Designing a minibinder against GTP cyclohydrolase 1

The exposed edge of a beta strand poses a particular chemical problem. Its backbone offers hydrogen bonds to almost any strand that lines up correctly, so recognition also depends on fitting the surrounding mixture of nonpolar and charged side chains. On GTP cyclohydrolase 1 from Caldanaerobacter subterraneus subsp. tengcongensis, an 85-residue minibinder met such an edge with its second strand and laid its second helix alongside.

Target sequence: MIDKEKIKKAVREILEAIGEDPDREGLLETPDRVARMYEEIFSGLHTDVKDVIKIFQEDEHQEIILVKDIPLYSMCEHHLLPFIGVAHVAYLPRKGRILGLSKVARIVDVLSKRPQLQERLTSEIADTIMEAVNPLGVAVVIEAEHLCMTMRGVKKPGSKTVTSALRGIFRTDQKARAEVMALINSKR

Starting binder sequence: GSDDPRSVLITPRSESPDDLTMTITVNNGEADTDDSYDEILDNFGGFDNAVDLLQYPRLLVRHVVGDDASIDAIFDELIRRAAAR

In silico complex, binder last:
């Protein structure tokens, strides 16, 4: 459980430390608003990702399963500023074992709602699916922009970071790798 | 079209033959140089077939930026240099 009273106190101290008056009208409710926001955007910290997994048996399934364009909102652990983008998640089932389609997006959501690094988040999604389903392979692609790169210092605005985690056949077989990217790139 | 050049930085990582994690940054406002191409290829130095593996980040960048002649030129040059090593 997130301790909202501790967060409110810390936010008030941050406001004082940066030279603001936390008792001015515009800031009176800010500690409470931030505490409530953190409860939402860090809700994945207190959720075991294994609890959202549900496995189904579908005897004849032998094709790549792709859930693409999953909205992604997370907080970079370096500065607690957001990175925002999308995730694409694909796996090739083994022996008909599949995730419910809504659970793929739920895994992304739970793992994203933590202080994160984009590369680690990408790997954690891939590894969670490998462990849960034991598929022939997993491919995860995240593309995101980082606010710490656009609003701090002289950074390169418009910069994009793409991360990918490949497991199993998508690492070892170039043709399988090219096929999964063709599916991700499909506009329809 | 754009007045700004583009550059990429590509970092592959692998802890076993069955995994790969790849991080790519696409920037505007700077062009790749001989030194930046060498840096990227050095990052691929632990892999058996850099020419083959470079096809994957090419697809990833194309996904993000779309069809782009400047991006295609960067990857053509990376592949030419990788093949020469």
């Amino acid at each position: 459980m997130i301790d909202k009273e501790k967060i409110k106190k810390a936010v008030r101290e941050i406001l004082e430390a940066i030279g603001e008056d936390p008792d001015r009208e515009g800031l009176l409710e800010t500690p409470d608003r931030v505490a409530r926001m953190y409860e939402e955007i860090f809700s994945g910290l207190h959720t075991d990702v294994k609890d959202v997994i549900k496995i189904f048996q579908e005897d004849e399934h032998q094709e790549i399963i792709l859930v693409k364009d999953i909205p992604l909102y997370s907080m970079c652990e370096h500065h607690l500023l957001p990175f925002i983008g999308v995730a694409h998640v694909a796996y090739l089932p083994r022996k008909g074992r599949i995730l419910g389609l809504s659970k793929v997006a739920r895994i992304v959501d739970v793992l994203s709602k933590r202080p994160q690094l984009q590369e680690r988040l990408t790997s954690e999604i891939a590894d969670t699916i490998m462990e849960a389903v034991n598929p022939l392979g997993v491919a995860v692609v995240i593309e995101a922009e980082h606010l710490c790169m656009t609003m701090r210092g002289v950074k390169k605005p418009g910069s994009k970071t793409v991360t990918s985690a490949l497991r199993g056949i998508f690492r070892t077989d170039q043709k399988a790798r090219a096929e999964v990217m063709a599916l991700i790139n499909s506009k329809r | 079209g754009s007045d700004d050049p583009r550059s990429v930085l590509i970092t592959p990582r692998s802890e076993s033959p069955d995994d790969l994690t790849m991080t790519i940054t696409v920037n505007n406002g700077e062009a790749d140089t001989d030194d930046s191409y060498d840096e990227i290829l050095d990052n691929f130095g632990g892999f058996d077939n850099a020419v083959d593996l470079l096809q994957y980040p090419r697809l990833l960048v194309r996904h993000v930026v779309g069809d782009d002649a400047s991006i295609d030129a960067i990857f053509d040059e990376l592949i030419r240099r990788a093949a020469a090593r």

All structures and changes in binding described here were predicted by computation, not observed in experiments. Each step mutated the baseline, meaning the best design up to that point. Residues belong to the binder unless identified as the target's.

The first step was V26I, in the pairing strand: a better binder, by prediction. Isoleucine kept valine's backbone pairing with target K160 and added a backbone hydrogen bond with target S159. Both residues are beta-branched and suit a strand, so the extra carbon may simply have adjusted the local fit.

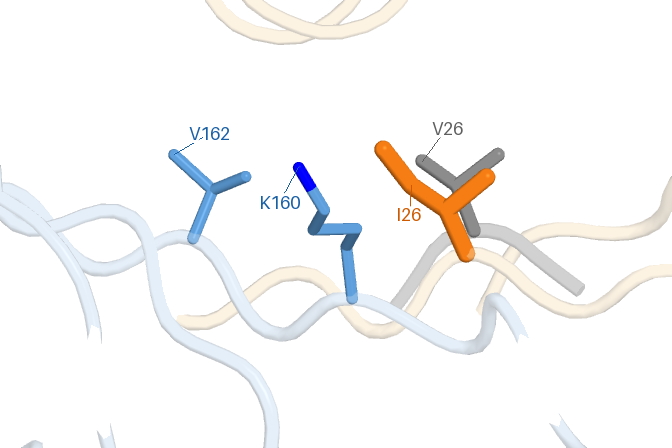
V26I beside target K160 and V162, with the old side chain gray, the new one orange and target residues blue. In every panel, a dashed line is a polar contact in that particular model; only those that persist from model to model count as bonds in the text.

After I26Y, the binder was predicted to hold the target far more loosely than the new baseline, which carried I26. Tyrosine preserved the backbone bonds and leaned against target K160, but elsewhere L20 lost its packing with target L166, and Y56 lost its hold on target S164. Accommodating the ring may have shifted the wider interface.

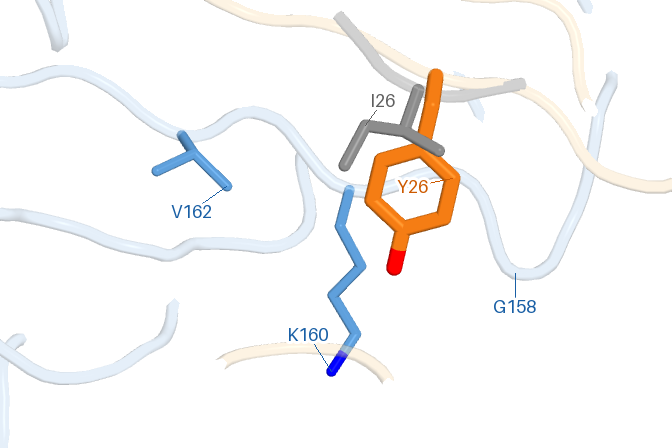
I26Y with target G158, K160 and V162.

With I24Y and I26E in the strand and V64N in the second helix, the binder plausibly bound far worse, according to the model. The original residues had paired with target V162 and K160 and, at position 64, packed against target E143, K160 and V162. No reliable bound structure emerged, so the loss could not be traced to particular contacts.

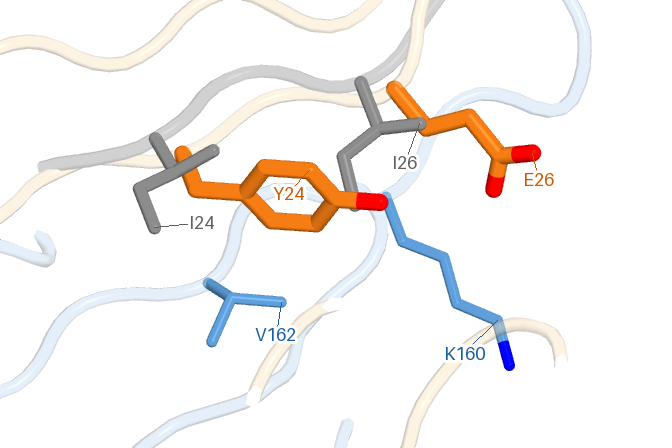
I24Y and I26E with target K160 and V162.

The next step tried I24W alone: a far worse predicted binder. Tryptophan kept the backbone pairing with target V162 and added packing against target V162 and S164. However, Y56 no longer packed against that serine, nor L20 against target L166, suggesting that the bulky indole crowded out existing interactions.

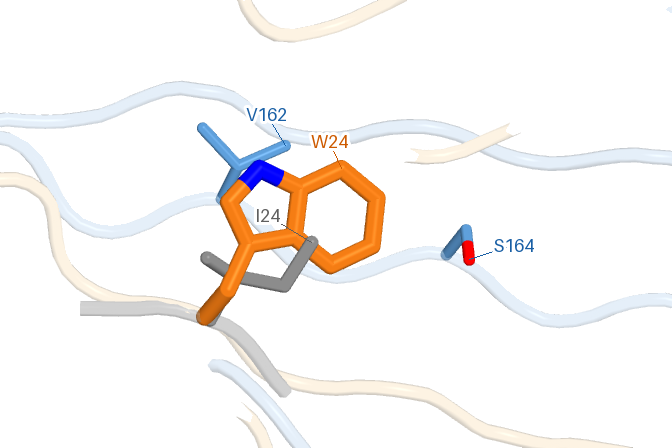
I24W with target V162 and S164.

After the strand mutations T21L, M22L and T25V, the computed grip was far looser than the baseline's. T21 had hydrogen-bonded to target S123, M22 had paired with target S164, and T25 had only grazed the target. The variant could not be placed with confidence, leaving the responsible mutation unidentified.

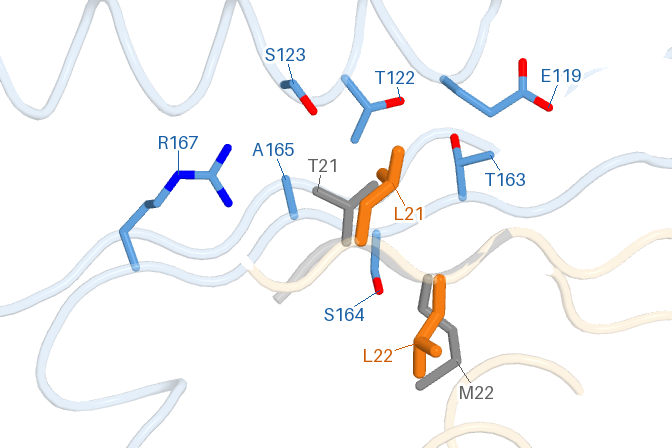
T21L and M22L with target E119, T122, S123, S164 and A165.

With T23Y in the strand and D52H in the second helix, the binder was expected to bind about the same. Y23 extended threonine's packing to target T161, and H52 hydrogen-bonded to target Q174, which aspartate had scarcely reached. Losses elsewhere, including the salt bridge from E30 to target K156, may have offset these gains. Neither mutation was kept.

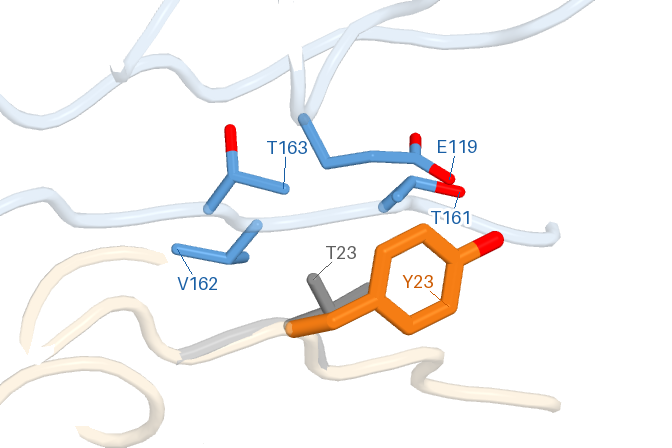
T23Y with target E119, T161, V162 and T163.

Next came T25S with the helix mutations H63A and V64F: a far worse binder in the model. Position 25 remained peripheral, while F64 spread onto target H88, V141 and R188 and left target K160. Alanine could not reproduce histidine's hydrogen bonds to target H88, E143 and N185. Losing that polar network was a likely cost, although the step did not isolate it.

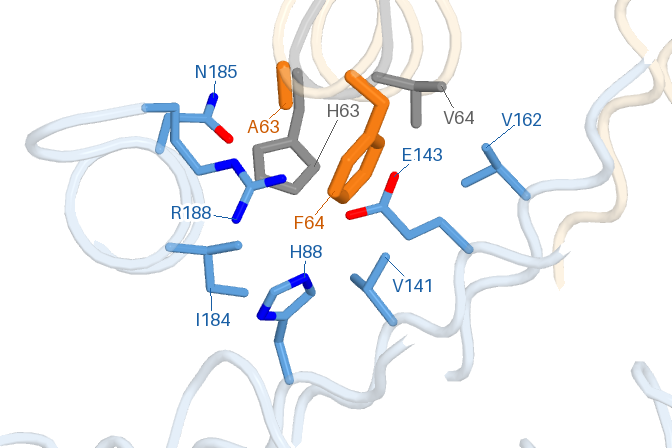
V64F and H63A with target H88, V141, E143, V162, I184, N185 and R188.

After T21L, N49D and V64A, the binder was predicted to hold on more tightly than the baseline, and all three were carried forward. L21 exchanged threonine's hydrogen bond for packing against target E119, T122 and A165. Loop position 49, previously without a lasting contact, now formed a salt bridge with target R171. A64 gave up valine's broader packing and made a backbone hydrogen bond with target K160. Any of these could have helped, and T21L was evidently tolerable in this company.

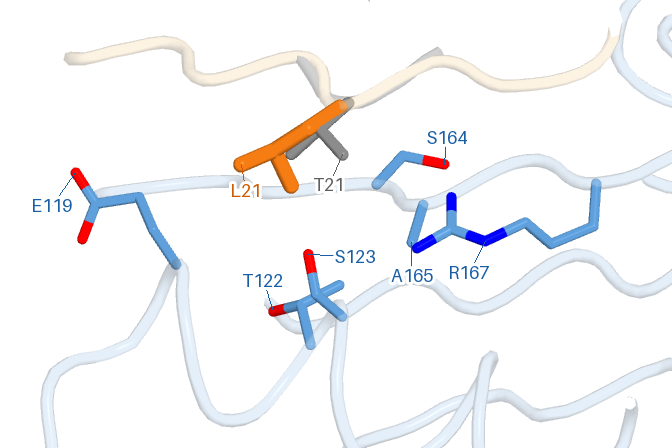
T21L with target E119, T122, S123 and A165.

With T25V, G45S and Y56F in place, modelled binding was about unchanged, and the baseline stood. V25 only brushed the target, and S45, in the first helix, made no stable contact. F56 lost tyrosine's hydrogen bond to target S164 but still lay against target S164, L166, R177 and M181, suggesting that the ring mattered more than its hydroxyl.

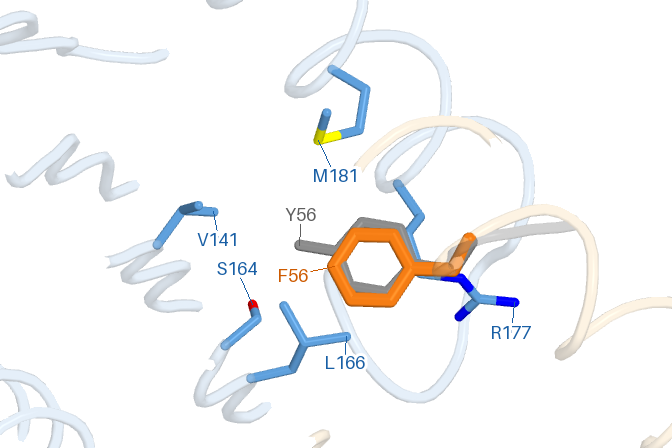
Y56F with target S164, L166, R177 and M181.

The following step was L59V, in the second helix: a worse predicted binder. Leucine had rested on target M181, whereas valine touched target N185, and H63 lost its hydrogen bonds to target H88 and E143. The shorter, beta-branched residue may have reseated the helix at a cost that a new salt bridge from D52 to target R177 did not repay.

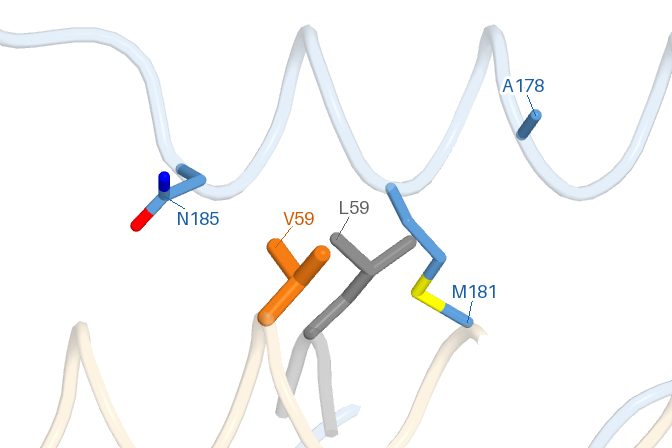
L59V with target A178, M181 and N185.

After D48S in a loop and P57A in the second helix, the computed hold was slightly tighter, and both joined the baseline. Neither position touched the target consistently before or after, so contacts did not explain the gain. Replacing proline, which lacks a backbone amide hydrogen, may have steadied the helix, but the mutations were not tested separately.

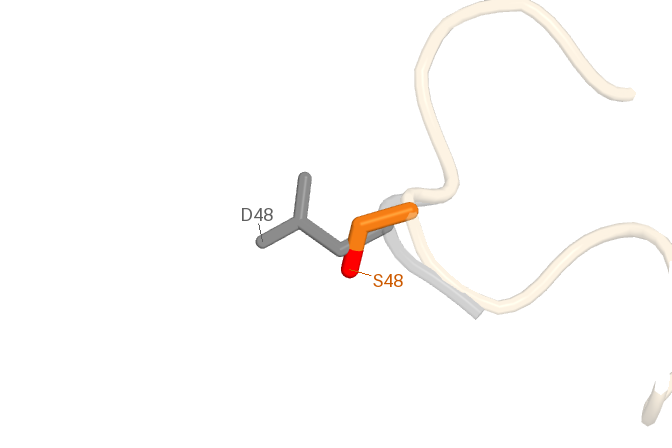
D48S, with no target residue near enough to be drawn.

With T25V alone, the binder plausibly bound as well as before, by prediction. Valine, like the similarly shaped threonine, merely skimmed target S159, K160 and T161. New contacts elsewhere, including a salt bridge from D4 to target K156, brought no clear benefit, and T25 stayed.

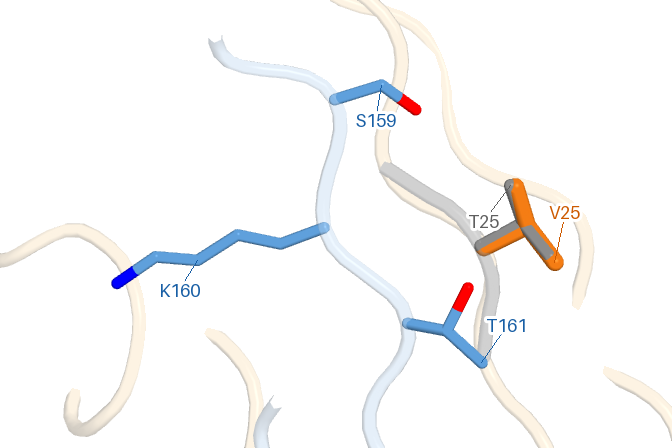
T25V with target S159, K160 and T161.

Another step combined V8L, I26V and L59E: essentially no change in predicted binding, and none was retained. Position 8, in the first strand, still lacked a lasting target contact. V26 kept the bond with target S159 this time, so that bond did not require isoleucine. E59 packed against target M181 as leucine had, perhaps because its methylene groups supplied enough reach.

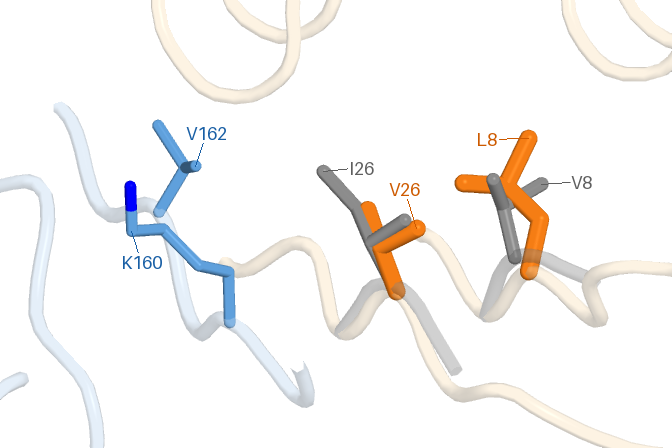
I26V and V8L with target K160 and V162.

After the loop mutation E15K, the binder was expected to hold on about as tightly as the baseline, which was kept. Although I26 lost its bond with target S159, neither glutamate nor lysine engaged the target steadily, which probably explained the tolerance of a charge reversal.

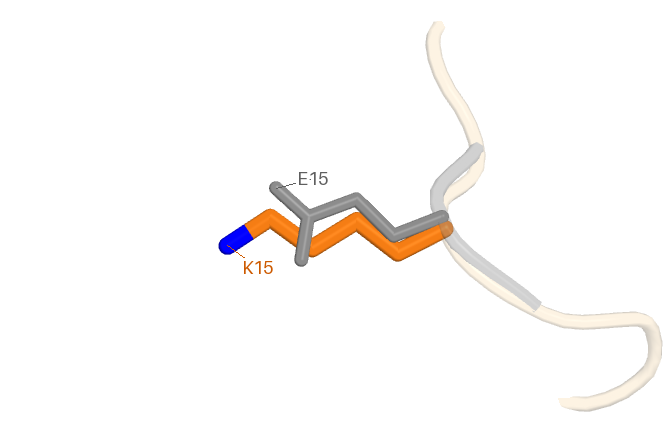
E15K, with no target residue near enough to be drawn.

With D49F, L60V and A64Y in place, the model indicated far worse binding. Phenylalanine removed the charge that had paired with target R171, valine shortened a side chain nestled among target V141, V162, S164 and M181, and tyrosine added bulk beside target E143 and K160. Each was a possible liability, but no dependable complex was obtained to distinguish them.

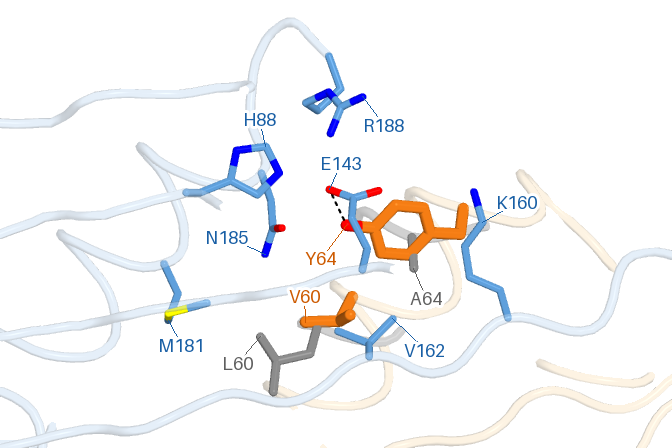
A64Y and L60V with target H88, E143, K160, V162 and M181.

The best design overall carried T21L, V26I, D48S, N49D, P57A and V64A. It was predicted to bind far better than the start, and its interface was modelled with confidence.

Final binder sequence: GSDDPRSVLITPRSESPDDLLMTITINNGEADTDDSYDEILDNFGGFSDAVDLLQYARLLVRHAVGDDASIDAIFDELIRRAAAR

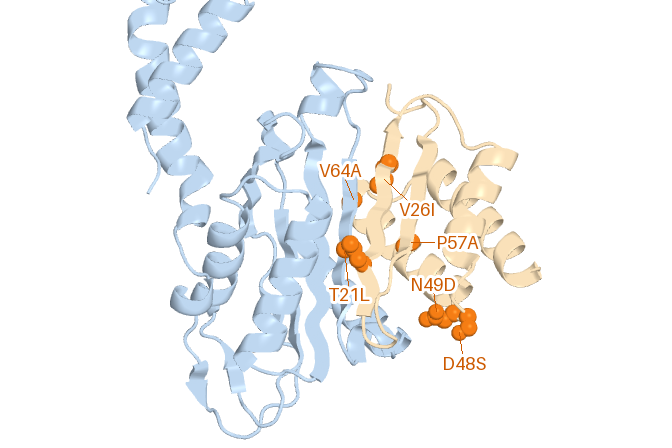
The final complex, with the target pale blue, the binder pale orange and side chains that differ from the start shown as orange spheres.

The predictions favored a binder whose residues 18 to 26 paired, backbone to backbone, with the target segment from G168 to K160. Isoleucine suited positions 24 and 26, where large aromatic residues fared badly. Nonpolar L21, acidic D49 facing target R171 and small A64 were favored as a group.

Along the helix, the predictions favored an aromatic ring at 56, a side chain at 59 long enough to reach target M181, leucine at 60 in the largely nonpolar patch, and histidine at 63 bonding to target H88, E143 and N185. They argued against valine at 59 and, on the evidence of combined mutations only, against shrinking 60 or 63 or placing an aromatic ring at 64.